# Review of minibinder variants against a Thermococcus Roadblock/LAMTOR2 protein

The target was a Roadblock/LAMTOR2 domain-containing protein from Thermococcus, or possibly one domain of it. Its site lay mostly on β-strands, where a patch of valines was bordered by acidic and basic side chains.

Target sequence: MEPVIYPLTPEKVLSILDVIEDYGVISVDVDNAASILDDMLYSNAEKLQYARRILDNGNVDKAVLVVRDRGGVIVIKMENVVEIRVAIKDYSMLIEDFALNQG

Starting binder, 81 residues: QSLRERLDLEIKEALLAQIEALLREAAEIAENDPEFRRRVEIAEDRYYLYRAFSDVPVKEVERFLRLVRELLERIRARARQ

Structure prediction before any mutation:
């Protein structure tokens, strides 16, 4: 089944990430040019803190919430090659709380 | 809308169609391989991000196509072992 895509502005992304833990963080991935995909040594909270540092020191290029049958994933592409992915449980509540629109 | 913008969109649509086809094959081959299945899911999410925005540079989509081809070849090689 085709996923539902909600484009996110940079400002909306920052607002969402400030409260993202309220929506049930399942996993966090930070991927850069060095391809650090399998960092199993860090908790989700630690990875979010790292992602926050990246966001504080860079500019968001593009972002989406991707909704599939079993979950939602926020994908953030920074202006450099860094990509941040945050999988969340309560994506329906997030859509409602932030009044997100399908793209 | 400029002619260049329309041509870029057509090129990107063709590239994205190729990417989608490769990711579908990758997902089928890696179905029972948790490590590669996760990598395919990450690539699928990036594909949807690129599909959602009309202003992604063509060169960036071309680079992504090459990365997806490399991913698929690694998946195929693992499946042969």
């Amino acid at each position: 089944m085709e996923p539902v895509i909600y484009p996110l502005t940079p400002e909306k992304v920052l607002s969402i990430l400030d409260v993202i833990e309220d929506y049930g963080v399942i996993s966090v991935d930070v991927d850069n040019a060095a391809s650090i995909l399998d960092d199993m040594l860090y908790s989700n909270a630690e990875k979010l803190q790292y992602a926050r540092r990246i966001l504080d020191n860079g500019n968001v290029d593009k972002a989406v919430l991707v909704v599939r049958d079993r979950g939602g994933v926020i994908v953030i592409k920074m202006e450099n090659v860094v990509e941040i992915r945050v999988a969340i449980k309560d994506y329906s509540m997030l859509i409602e709380d932030f009044a997100l629109n399908q793209g | 809308q400029s002619l260049r913008e329309r041509l870029d969109l057509e090129i990107k649509e063709a590239l994205l169609a190729q990417i989608e086809a490769l990711l579908r094959e990758a997902a089928e081959i890696a179905e029972n391989d948790p490590e590669f299945r996760r990598r395919v899911e990450i690539a699928e999410d990036r594909y949807y991000l690129y599909r959602a925005f009309s202003d992604v540079p063509v060169k960036e989509v071309e680079r992504f196509l090459r990365l997806v081809r490399e991913l698929l070849e690694r998946i195929r090689a693992r499946a042969r072992q």

The target's Val64, Val66 and Val75 offered a nonpolar surface, with positive charge from Lys62, Arg68, Lys77 and Arg85 and negative charge from Glu2, Asp29, Asp31 and Glu83. The binder met this face mainly with helix 2 and the following loop. All structures and binding outcomes here were predicted by a computer model, and none was measured. Each variant was made from the current lead, the best design up to that point, and compared with it.

1. E20R, in helix 1, scored above the starting design and became the current lead. The binder's Glu20 had no steady partner, whereas Arg20 formed a salt bridge with the target's Glu2, the likely source of the gain. Elsewhere, binder Arg37 no longer lay near the like-charged target Arg70, while binder Arg46 and Tyr48 lost contact with target Asp31 and Val66, respectively.

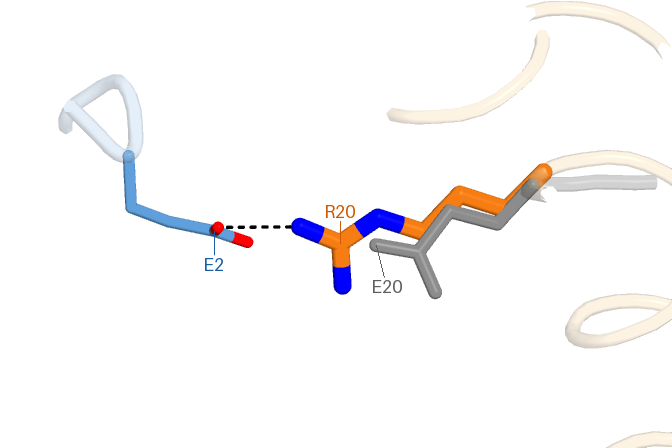
E20R is shown with the old side chain in gray, the new one in orange and the target's Glu2 in blue. Each close-up shows one of several predicted models, with close polar atoms joined by dashes; some don't hold up in repeat predictions, and the text doesn't count them.

2. D45H, in helix 2, was strongly disfavored by the calculation. The binder's Asp45 had bridged the target's Arg68 and Arg85 while resting against Val75. A larger, mostly neutral histidine probably could not hold both arginines, although the model gave no reliable placement of the variant.

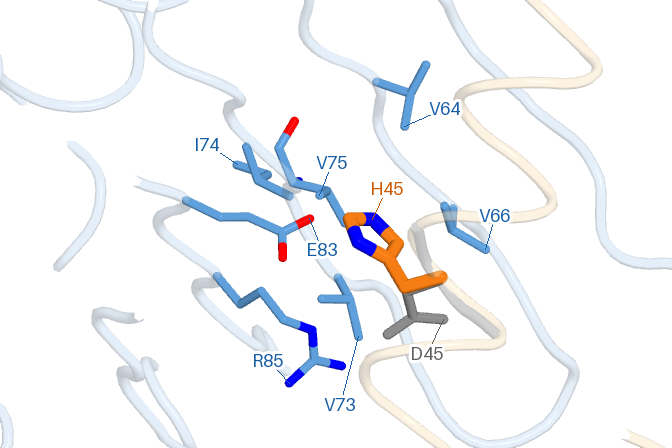
D45H is overlaid on the earlier pose, near target Val73, Val75 and Arg85.

3. With L49M in helix 2 and E60I in helix 3, predicted binding was much weaker. The binder's Leu49 had nestled among the target's Lys62, Val64, Val75 and Lys77. Binder Glu60 had paired with that same Lys77, though it also lay near the target's acidic Asp61. The new pose was uncertain, and either altered packing or the missing salt bridge could have been responsible.

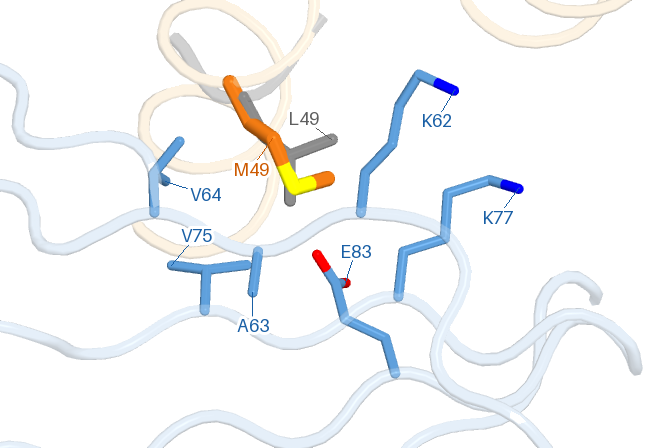
L49M is overlaid on the earlier pose, among target Lys62, Val64, Val75 and Lys77.

4. L49F, combined with F53H in the loop after helix 2, scored far below the current lead. The binder's Leu49 and Phe53 had shared the target's Lys62 and Val64, with the ring also covering Pro7 and Ala63. Extra bulk at 49 and polarity at 53 may have disturbed that fit, but no dependable structure emerged to show it.

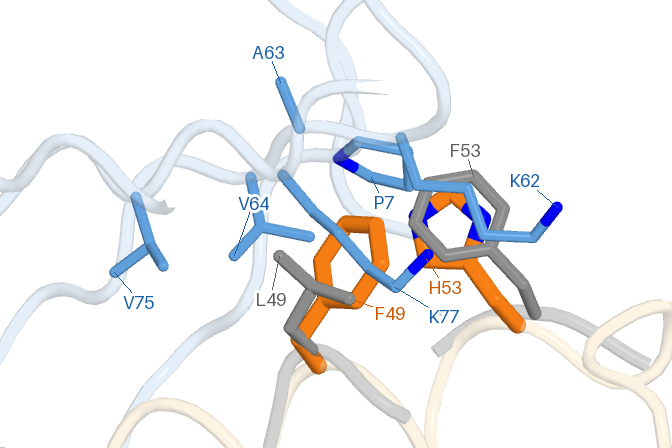
L49F and F53H are laid onto the earlier pose, beside target Pro7, Lys62, Val64 and Val75.

5. R46E, in helix 2, weakened predicted binding. The binder's Arg46 had formed a salt bridge with the target's Glu83, and Glu46 put a negative charge beside that acid instead. Losing the attraction was a plausible cause.

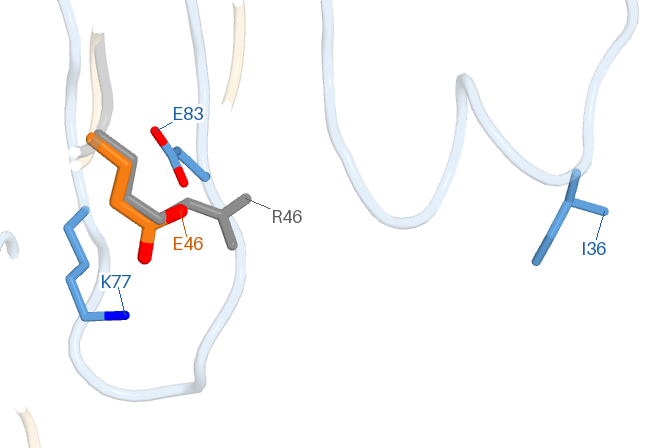
R46E is shown with target Ile36, Lys77 and Glu83.

6. The calculation heavily disfavored D45W and could not settle on a bound arrangement. Tryptophan removed the binder's negative charge between the target's Arg68 and Arg85. Its bulk may have added to the cost, but the missing charge was a feature shared with histidine.

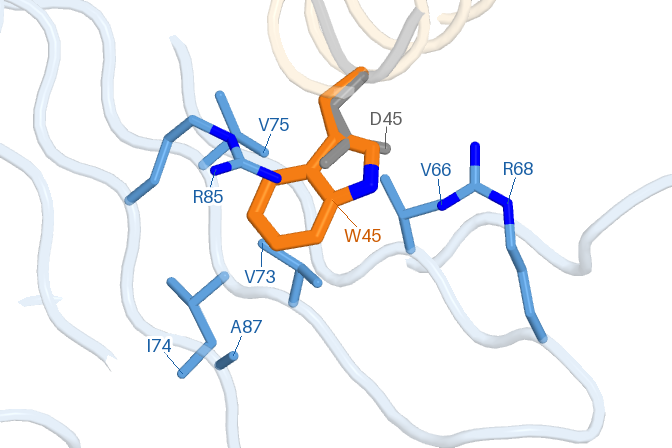
D45W is laid onto the earlier pose, near target Arg68, Val75 and Arg85.

7. D55Q, in the loop, scored far below the current lead. The binder's Asp55 had made a salt bridge with the target's Lys62, which a neutral amide cannot reproduce. That pairing may have helped anchor the loop, though the contacts of Gln55 could not be established.

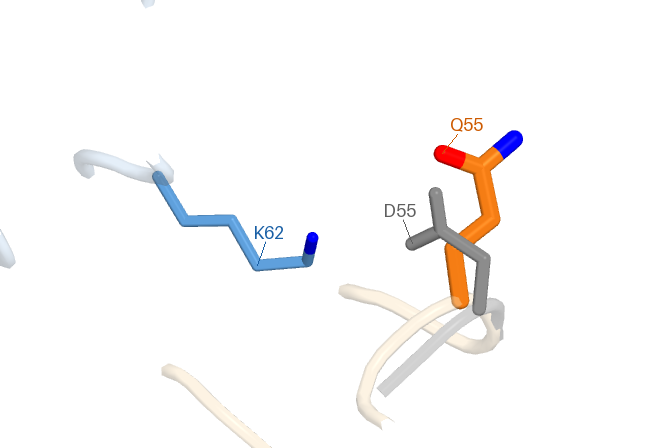
D55Q is superimposed on the earlier pose, beside target Lys62.

8. After I42L, in helix 2, predicted binding was much weaker. The binder's Ile42 had lain against the target's Arg85. Leucine has the same size and similar hydrophobicity, so the position of its branch may have mattered. With no trustworthy new pose, the contacts did not explain so large a drop.

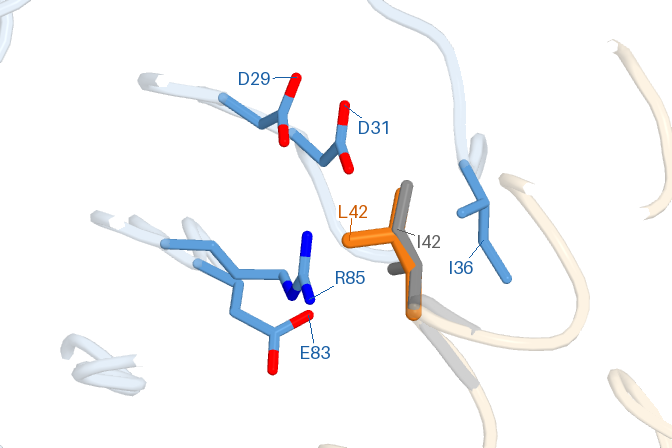
I42L is superimposed on the earlier pose, near target Asp29, Asp31 and Arg85.

9. D45Q was strongly disfavored, and the binder's placement was uncertain. Glutamine can form hydrogen bonds but offers no charge to the target's Arg68 and Arg85. Together with histidine and tryptophan, it suggested that this position needed a compact acid.

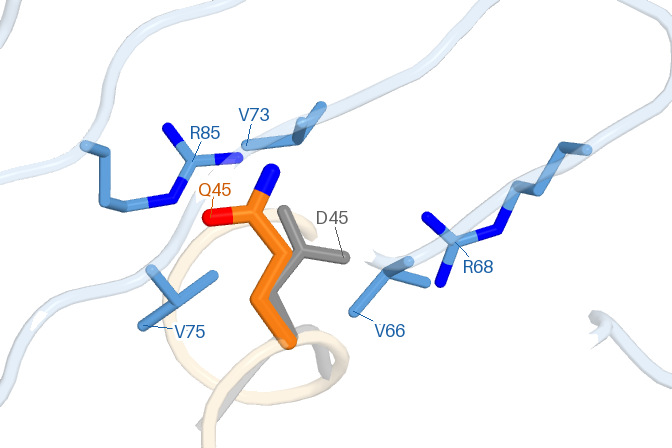
D45Q is overlaid on the earlier pose, with target Arg68, Val75 and Arg85.

10. F53H alone scored below the current lead. The binder's His53 stayed against the target's Lys62 and hydrogen-bonded to the backbone of Ala63, but gave up phenylalanine's packing with Pro7, Ala63 and Val64. Binder Leu49 exchanged target Val75 for Ala63, and binder Tyr48 regained target Val66. The less hydrophobic ring or the shifted packing nearby may have been the cost. The steeper fall in variant 4 suggested that L49F had done harm too.

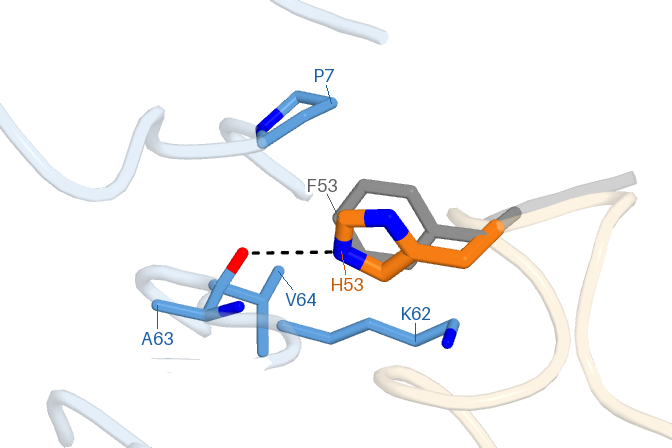
F53H is shown with target Pro7, Lys62, Ala63 and Val64.

11. R46Q made predicted binding much weaker and left the pose unresolved. Like glutamate, glutamine removed the positive partner of the target's Glu83, consistent with a need for that salt bridge. Charge alone did not explain why the neutral swap fared worse than the acidic one.

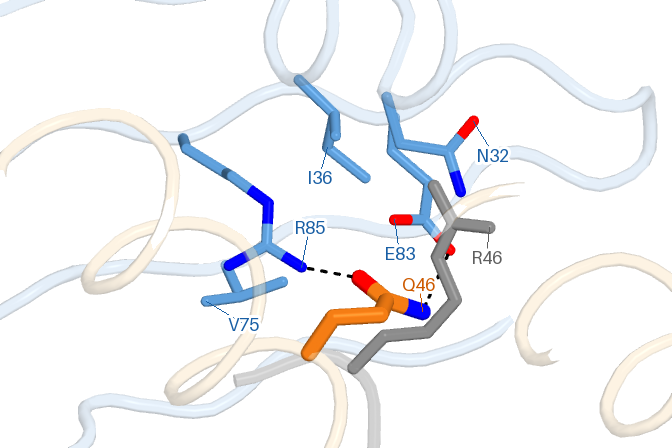
R46Q appears with target Asn32, Ile36, Glu83 and Arg85.

12. F53M scored far below the current lead. A flexible chain replaced the flat ring that had covered the target's Pro7, Lys62, Ala63 and Val64, and the new contacts could not be read reliably. Since histidine had cost less, ring shape may have mattered more than hydrophobicity alone.

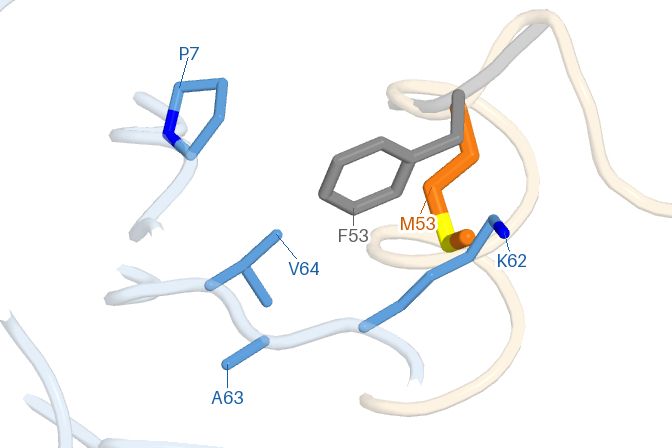
F53M is laid onto the earlier pose, beside target Pro7, Lys62, Ala63 and Val64.

13. A43G in helix 2 and D55W in the loop were together strongly disfavored, with no dependable pose. The binder's Ala43 had no steady target contact, but glycine can loosen a helix. Tryptophan, like glutamine before it, removed the charge that paired with the target's Lys62. The two effects could not be separated.

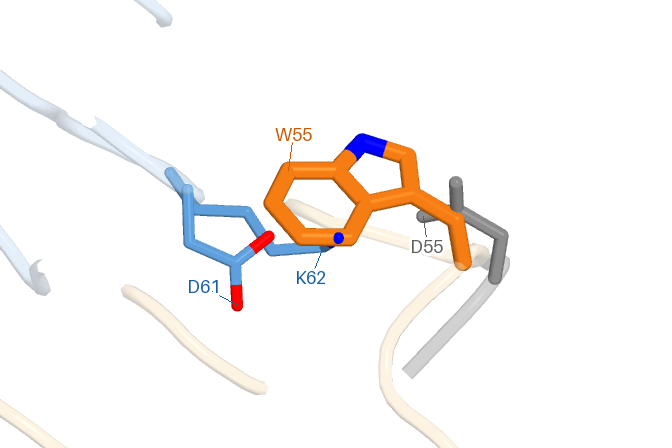
D55W is overlaid on the earlier pose, beside target Asp61 and Lys62.

14. Pairing I42H with L49Q, both in helix 2, gave much weaker predicted binding. The swaps put polar groups where the binder had pressed hydrocarbon against the target's Arg85 and its Val64 and Val75 patch. Either could have spoiled the packing, and the modelled complex was too uncertain to say which.

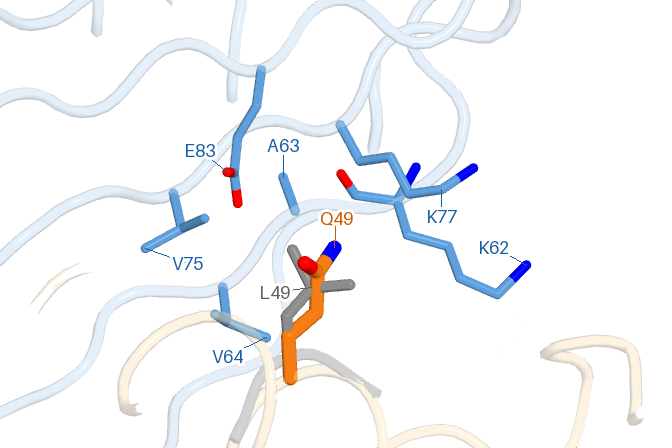
L49Q is superimposed on the earlier pose, among target Lys62, Val64, Val75 and Lys77.

15. F64H, in helix 3, scored far above the current lead and was carried forward with E20R. Neither Phe64 nor His64 of the binder made steady contact with the target, but a salt bridge appeared between binder Glu41 and target Arg70. The swap may have acted indirectly, by adjusting how the binder's helices sat together, though the contacts did not reveal how.

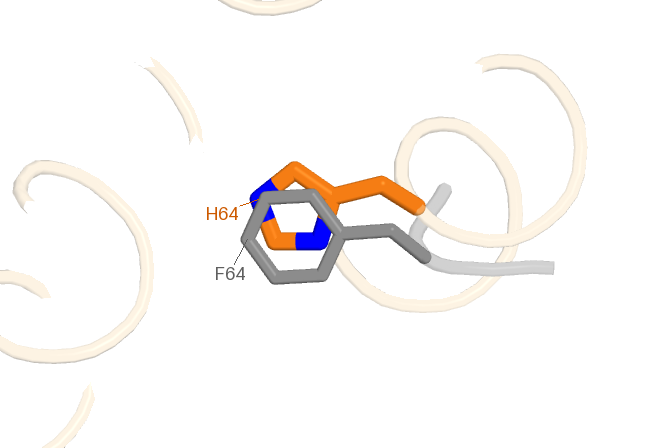
F64H is shown with no target residue close enough to be drawn.

16. F53Y and V56I, both in the loop, were favored by the calculation and joined the current lead. The binder's Tyr53 kept contact with the target's Lys62 and traded packing against Pro7, Ala63 and Val64 for a hydrogen bond to the Ala63 backbone. Binder Ile56 leaned on target Lys62, as valine had. Neither swap could take the credit alone, and because His53 had made the same contacts as Tyr53 in a disfavored variant, the hydrogen bond was not a sufficient explanation.

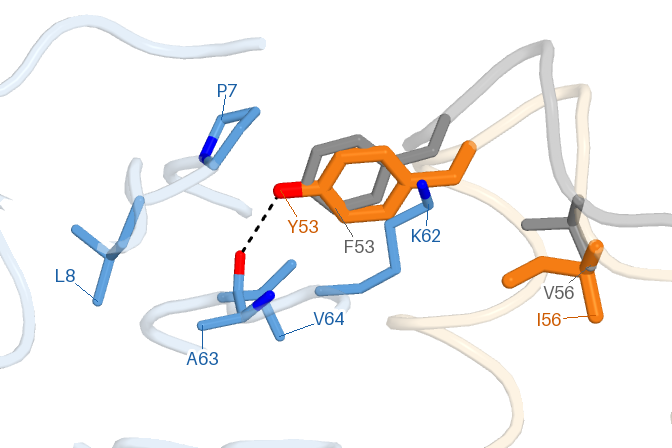
F53Y and V56I are shown with target Pro7, Leu8, Lys62, Ala63 and Val64.

17. With R20Q in helix 1 and D45Q in helix 2, predicted binding was much weaker. The binder's Gln20 only grazed the target's Glu2, while Gln45 lay against target Val73 and Val75 without the salt bridges to Arg68 and Arg85. Binder Arg46 pressed against target Glu83 but came near the like-charged Arg85, and binder Tyr48 lost a hydrogen bond to target Glu2 while gaining contact with Val66. The lost salt bridges were the likely cause, and variant 9 suggested that D45Q could have sufficed.

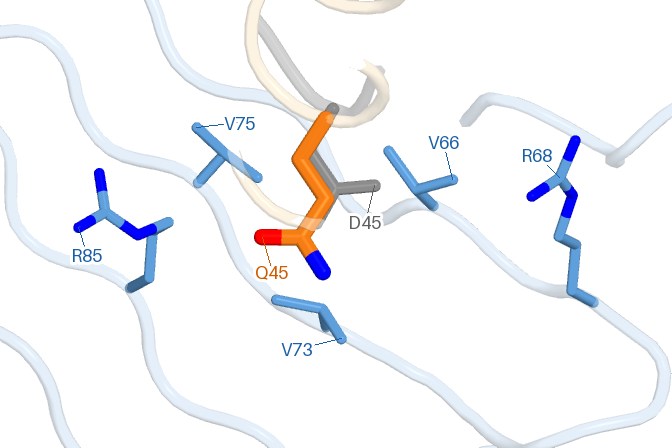
D45Q appears with target Arg68, Val73, Val75 and Arg85.

The best design overall was variant 16, which carried E20R, F53Y, V56I and F64H. It scored far above the start, and its interface was predicted with confidence.

Final sequence: QSLRERLDLEIKEALLAQIRALLREAAEIAENDPEFRRRVEIAEDRYYLYRAYSDIPVKEVERHLRLVRELLERIRARARQ

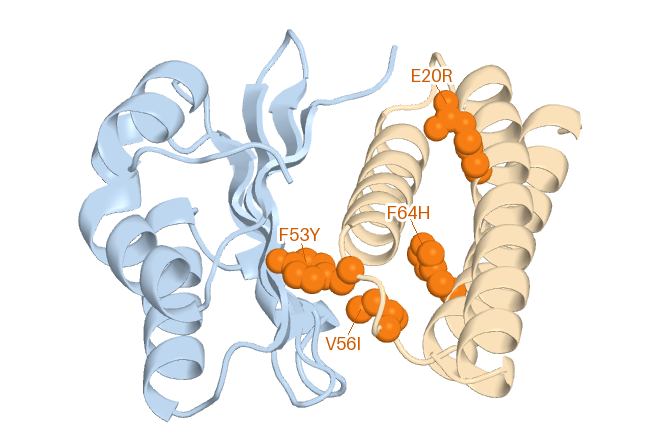
The final complex is shown with the target in pale blue, the binder in pale orange and the side chains that differ from the start as orange spheres.

The predictions favored a binder that matched the target's charges around a closely fitted nonpolar center. The best-supported charges were binder Asp45 between target Arg68 and Arg85, Arg46 against target Glu83, Asp55 against target Lys62, and Arg20 against target Glu2. The binder's Arg38, Glu41, Glu44, Arg51 and Glu60 made further salt bridges that were not tested individually.

For packing, the calculation preferred the binder's branched aliphatic Ile42 against target Arg85, and Leu49 over target Val64 and Val75, although position 49 was only changed alongside other swaps. In the binder's loop it favored a large aromatic ring at 53, best as tyrosine together with Ile56, and away from the interface it favored His64. The swaps to avoid, by these predictions, were those that neutralized binder position 45, 46 or 55, reversed the charge at 46, or put histidine or methionine at 53. Even a swap as conservative as I42L carried a large predicted cost.